Substitutions in a minibinder against a gamma-butyrobetaine hydroxylase-like domain

The binder, a 94-residue miniprotein, covers an exposed strand edge of its target, a neighbouring strand and the loops that follow both. The target is a gamma-butyrobetaine hydroxylase-like N-terminal domain-containing protein from Acidithiobacillales.

Target sequence: MSDPRTQPLEIRPLMISRVMEVDWADGHTSRLTFEHLRVECPCAECKGHTPDQAQIVTGKEHVSVVEVVPVGHYAVQLHFSDGHNTGIFTWEYLRRLDAE

Starting binder: NPAYDSMRIRIFPFASDDDGKGILQVQVLFRYDADGNLVSRTVYFYDPDDDSAVVVNPDAIAELTDDPEELRRVLRERIDAAGGPRNILKRFLQ

The two are predicted to dock like this:
């Protein structure tokens, strides 16, 4: 946990706005829509085991994050309202999604 | 239903060494009902050196509030009373 850009201090899934906010130790707050998180889910079902197996996920404008489950000290598992729950989002991945 | 409408995770690093090695991370998951009342807490203690997690009964850590400065103060007092971050993990793992 040496890089403050990827050390989260607070995670807030906001159900009305349909965004997940993440406060980082460097003072930045990421705002990631639930749709963006679902479209960019890093699990094998969405991305495959190699880059050439990746699926293009569409039609998720109305998806919500219904549960956030800590995974060790380095990630969260997100459960989506469409039943998708296999994605493990590391802190580094969440910070990278913020740049997109 | 989940018994809640919203949630928040607060994450606190507590260093135990001069160079930051052996940092204890505490994650507190707060769940709230539709009126904004706190309905549950789940506390995770993580030792980053062995990547293990201990889920703690919130009742064993009195005065867990959702105010971030008060929560940090309470957690620090409990960690200090145990003799440091590594000792509080041993207390819960035993």
């Amino acid at each position: 946990m040496s890089d403050p850009r990827t050390q989260p201090l607070e995670i807030r899934p906001l159900m009305i706005s349909r965004v997940m906010e993440v406060d980082w130790a460097d003072g930045h707050t990421s705002r990631l829509t639930f749709e963006h998180l679902r479209v960019e889910c890093p699990c094998a079902e969405c991305k495959g085991h190699t880059p050439d197996q990746a699926q293009i996920v569409t039609g998720k404008e109305h998806v919500s994050v219904v549960e956030v489950v800590p995974v060790g000290h380095y990630a969260v598992q997100l459960h989506f309202s469409d039943g998708h729950n296999t994605g493990i989002f590391t802190w580094e991945y969440l910070r990278r999604l913020d740049a997109e | 239903n989940p018994a809640y409408d919203s949630m928040r995770i607060r994450i606190f690093p507590f260093a135990s060494d001069d160079d930051g090695k052996g940092i204890l991370q505490v994650q507190v998951l707060f769940r709230y009902d539709a009126d904004g009342n706190l309905v549950s807490r789940t506390v995770y203690f993580y030792d980053p050196d062995d990547d293990s997690a201990v889920v703690v009964n919130p009742d064993a850590i009195a005065e867990l509030t959702d105010d971030p400065e008060e929560l940090r103060r309470v957690l620090r007092e409990r960690i200090d009373a145990a003799g440091g971050p590594r000792n509080i993990l041993k207390r819960f793992l035993q």

At the start, the binder's first strand pairs with the target backbone at L9 and I11, while its second and third strands lie over target P70, G72 and H73. All structures and binding outcomes here are computer predictions, not measurements. Each design is compared with the working design, the best one up to that point.

1. R10F has a large positive predicted effect and enters the working design. The arginine, on the binder's first strand, forms a salt bridge with target E10; phenylalanine gives that up but still lies against E10. Nearby, binder I9 gains contact with target I11, and binder R8 leaves target R12. A flat ring may support the strand pairing better than a flexible, charged chain.

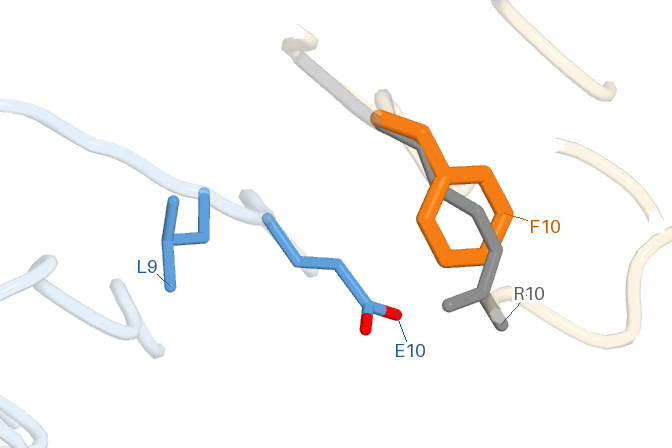
R10F beside target L9 and E10, with the old side chain gray, the new one orange and target residues blue. The close-ups each come from a single predicted structure, whose polar contacts are dashed; only those that persist from model to model count as bonds in the text.

2. P48K leaves the modelled interaction about the same and is not kept. In this binder loop, proline only grazes target H73, whereas lysine rests against it. Reaching the histidine is apparently not enough.

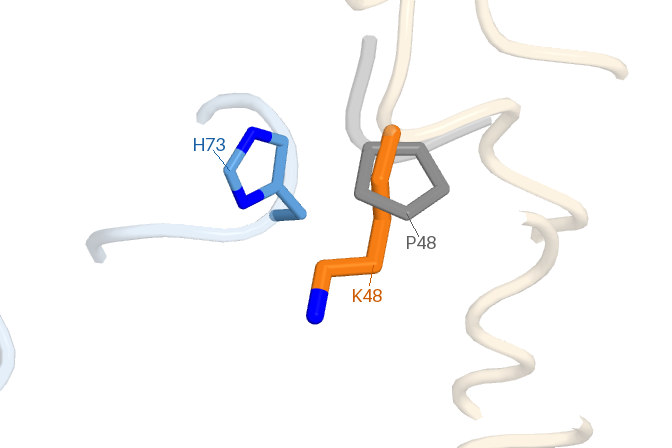
P48K with target H73.

3. With S6M/R8F, the modelled interaction gets much weaker. In the working design, these first-strand residues both meet the target, S6 touching M15 and R8 forming a salt bridge with E10. The variant cannot be placed reliably on the target, so its contacts are unknown, and neither substitution can be singled out.

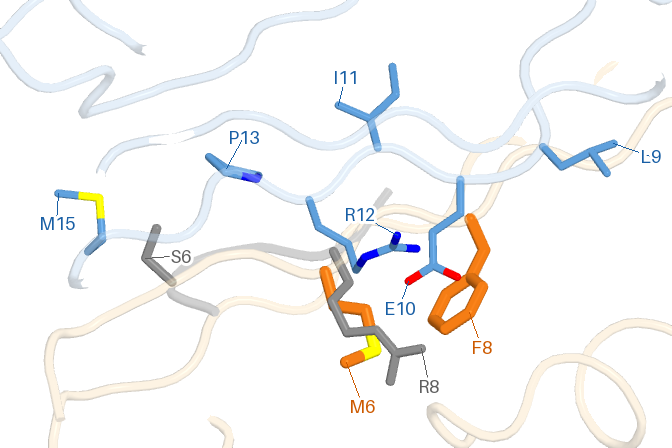
S6M/R8F laid onto the earlier design's pose, with target L9, E10, I11, R12, P13 and M15.

4. L29N/D51N is predicted to be roughly neutral and is set aside. On the binder's second strand, position 29 trades packing against target P70 for hydrogen bonds to target E67 and the V68 backbone. Position 51 stays peripheral. The binder shifts, gaining backbone hydrogen bonds to target P13 and M15 but losing the bond from its Q27 to target G72. The gains and losses may cancel.

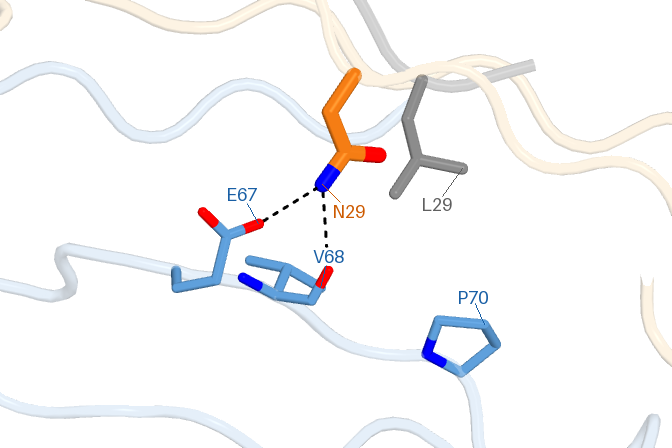
L29N with target E67, V68 and P70.

5. A3D makes little difference to predicted binding, so alanine stays. From the binder's N-terminal loop, alanine just brushes target L14 and I16. Aspartate sits against both and hydrogen-bonds to target S17 and the I16 backbone. These bonds may only repay the cost of stripping water from a carboxylate.

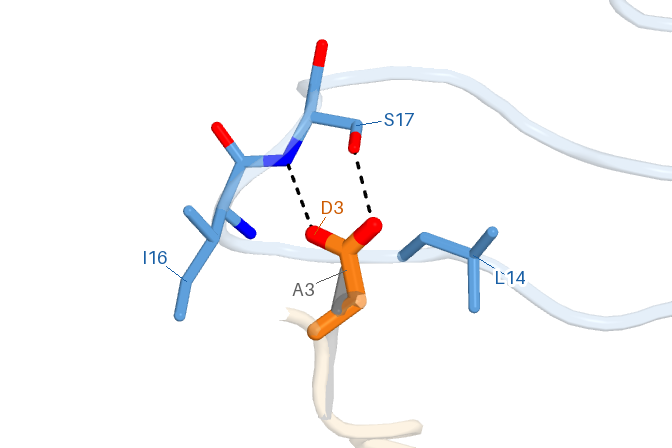
A3D with target L14, I16 and S17.

6. The predicted effect of S6W is negative. The small first-strand serine touches target M15, while tryptophan spreads across P13, M15, V65, V66 and E67. The wider contact does not explain the loss, though the indole may be too bulky to fit comfortably beside the paired strands.

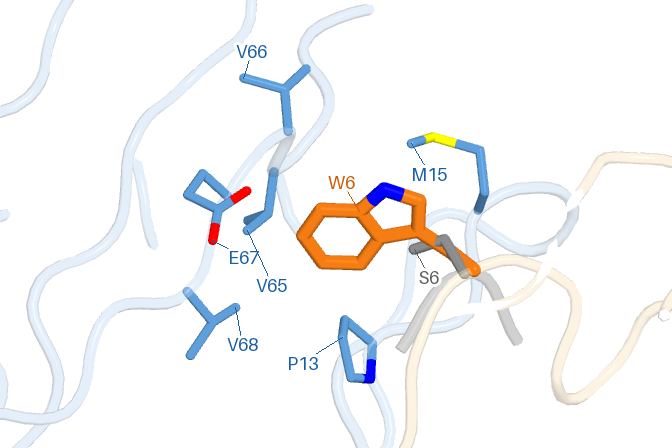
S6W with target P13, M15, V65, V66, E67 and V68.

7. P48L makes the modelled interaction stronger and is carried forward. Leucine settles against target H73, which proline hardly reaches, although binder Q27 loses contact with target P70. Since lysine also reaches H73 without benefit, the histidine ring seems to prefer an uncharged, aliphatic neighbour.

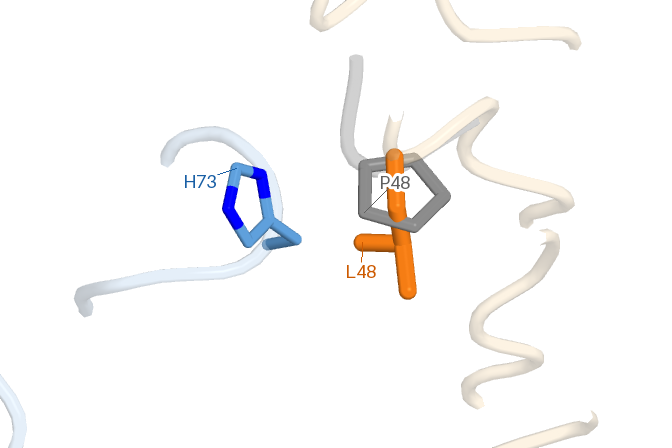
P48L with target H73.

8. With R8P, the modelled interaction gets weaker. The salt bridge to target E10 disappears, and proline makes only glancing contact with target I11. Proline also lacks an amide hydrogen and restricts the backbone, which probably suits the middle of a pairing strand poorly.

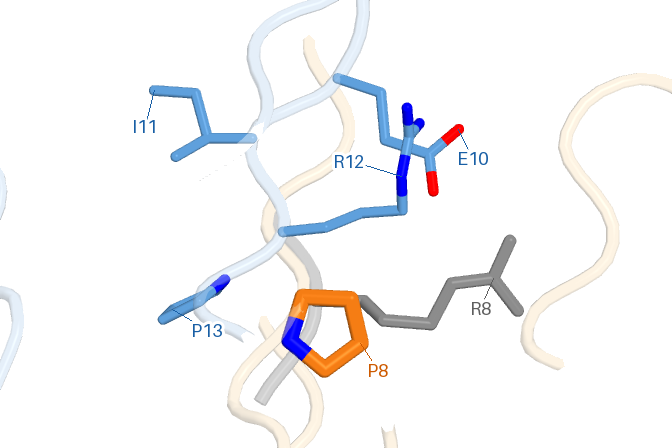
R8P with target E10, I11, R12 and P13.

9. D5T has essentially no predicted effect, and the working design stands. At the start of the binder's first strand, aspartate scarcely meets target M15. Threonine makes a backbone hydrogen bond with M15 and leans on target I16. A beta-branched residue generally suits a strand, but the longer pairing brings no clear benefit here.

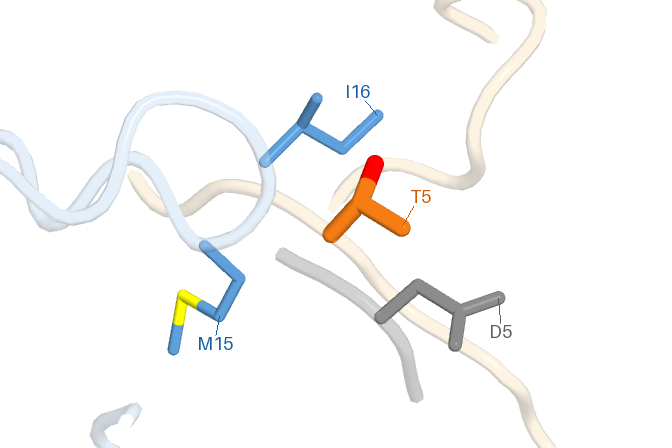
D5T with target M15 and I16.

10. For Q25E/L48F, the predicted effect is strongly negative. Both new side chains still touch target H73, but position 25, on the second strand, loses its hydrogen bond to the H73 backbone. Binder Y46 and D51 also lose hydrogen bonds, to target G72 and H73 respectively, and binder L29 comes off target P70. Glutamate cannot donate a hydrogen bond as glutamine does, and phenylalanine may crowd the loop; either or both could be responsible.

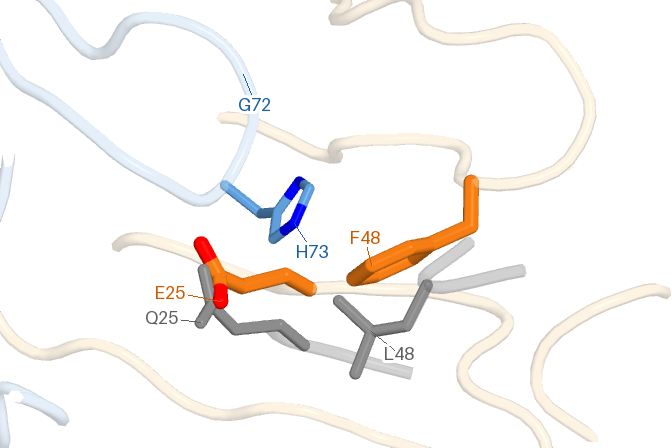
Q25E/L48F with target G72 and H73.

11. Q25S weakens the modelled interaction. Glutamine lies against target H73 and bonds to its backbone, whereas serine is almost out of reach. Serine is polar too, so glutamine's length probably matters as well as its amide.

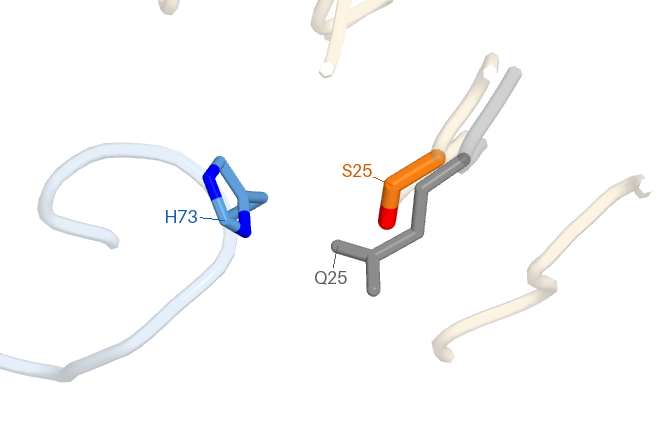
Q25S with target H73.

12. R8M has a large negative predicted effect. Methionine contacts target R12 in place of the salt bridge to target E10, and the binder moves on the target. Every replacement of binder R8 so far removes its charge and comes with a predicted loss, suggesting that this ion pair helps position the strand.

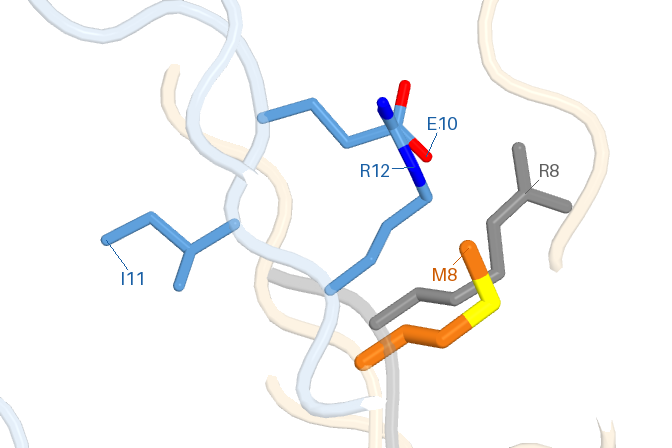
R8M with target E10, I11 and R12.

13. The modelled interaction gets weaker with M7L/F10K. Leucine keeps the methionine's contacts with target P13 and V68. Lysine forms a salt bridge with target E10, while binder R8 loses its own. Competition for E10 is possible, although R8 and R10 share it in the starting binder. The result fits a preference for a ring at position 10, but the branched leucine could also contribute.

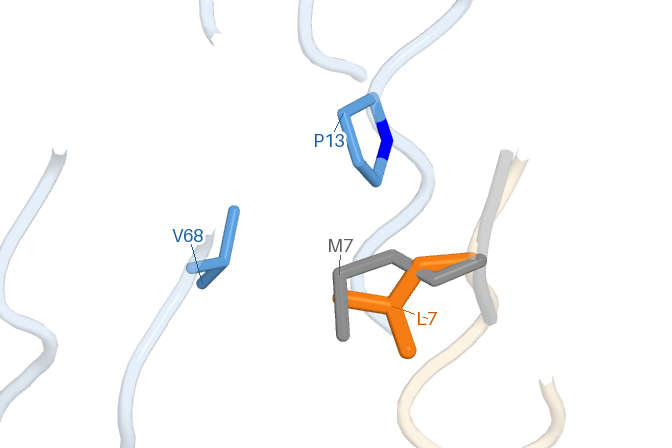
M7L with target P13 and V68.

14. D5T/E63G has a positive predicted effect, and both substitutions join the working design. Threonine again bonds to the target M15 backbone and touches I16. Binder M7 adds a backbone hydrogen bond with target P13, while binder I9 leaves target V68. D5T alone is neutral on the same background, so E63G appears to matter, by itself or together with it. That binder loop position has no lasting target contact before or after, so the contacts do not show how.

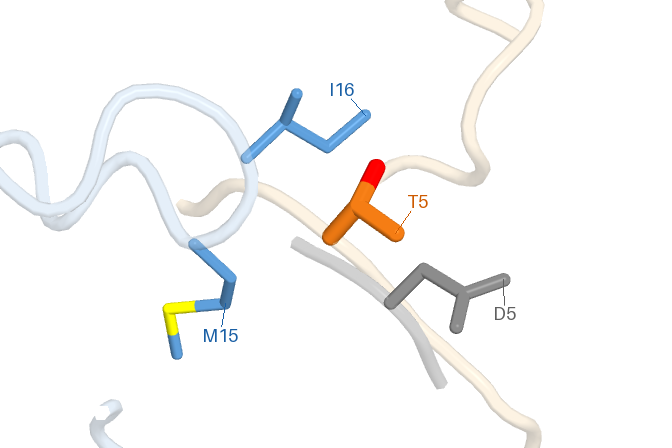
D5T with target M15 and I16.

15. Q27S makes the modelled interaction far weaker. From the second strand, glutamine hydrogen-bonds to the backbone of target G72; serine merely skims target P70. Binder Q25 also loses its bond to target H73, and binder L29 its packing against P70. New hydrogen bonds from binder Y4 to target V66 and E67, and renewed contact between binder I9 and target V68, do not compensate. The long amide probably anchors this side of the interface.

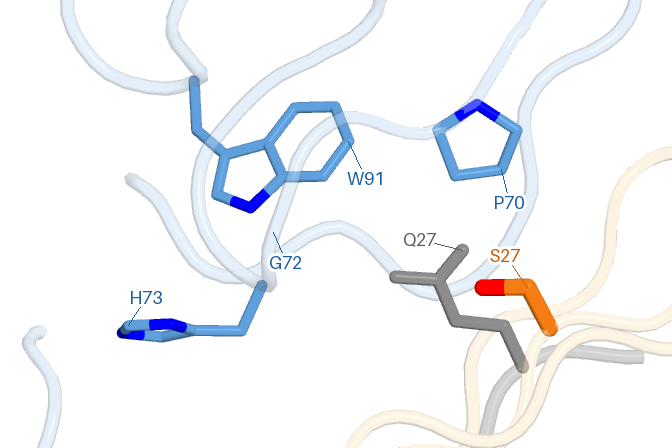
Q27S with target P70, G72, H73 and W91.

16. N57D leaves predicted binding much as it is and is not adopted. Neither side chain in this binder loop makes persistent contact with the target, which probably explains why the added charge matters little.

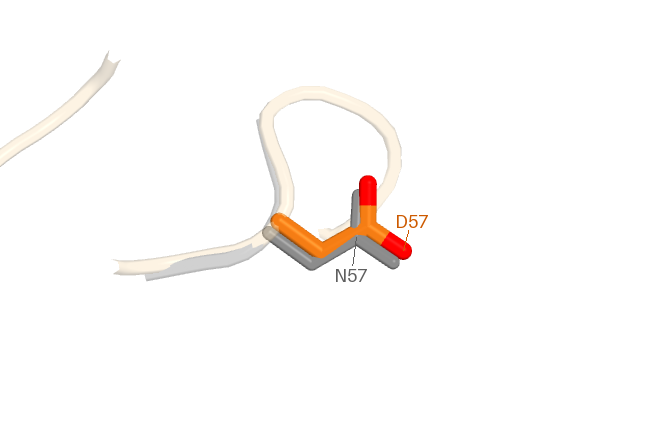
N57D, with no target residue close enough to be drawn.

The best design overall is design 14, which carries D5T/R10F/P48L/E63G. Its modelled interaction is much stronger than that of the starting binder, and its interface is predicted with confidence.

Final binder: NPAYTSMRIFIFPFASDDDGKGILQVQVLFRYDADGNLVSRTVYFYDLDDDSAVVVNPDAIAGLTDDPEELRRVLRERIDAAGGPRNILKRFLQ

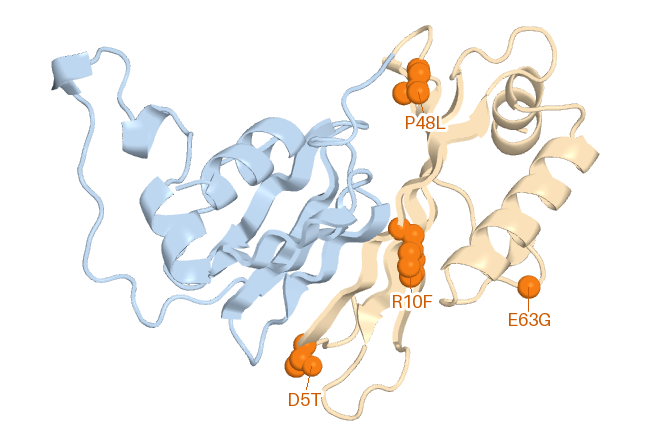
The whole final complex, with the target pale blue, the binder pale orange and the side chains that differ from the start as orange spheres.

The predictions favor a binder whose first strand pairs along the target's edge, with T5, M7, I9 and I11 making backbone hydrogen bonds to target M15, P13, I11 and L9 respectively. Hydrophobic side chains accompany this pairing, with binder M7 against target P13 and V68, and binder I11 against target P8, I11 and W91. Facing target E10, the preferred combination is arginine at binder position 8 for the salt bridge and phenylalanine at 10 for packing. At position 6, a small serine does better than tryptophan.

At the target's G72 and H73 loop, the predictions favor long, neutral glutamines at binder positions 25 and 27 to reach the backbone, and leucine at 48 against the histidine. Binder Y46 also holds this loop, while L29 and Y44 cover target P70. Glycine at binder position 63 is favored alongside T5, for reasons that remain unclear.

The changes to avoid are removing the charge at binder position 8, shortening either glutamine, placing a bulky ring at 6, and the pairs Q25E/L48F and M7L/F10K. Extra contacts at the rim, as with A3D, do not by themselves strengthen predicted binding.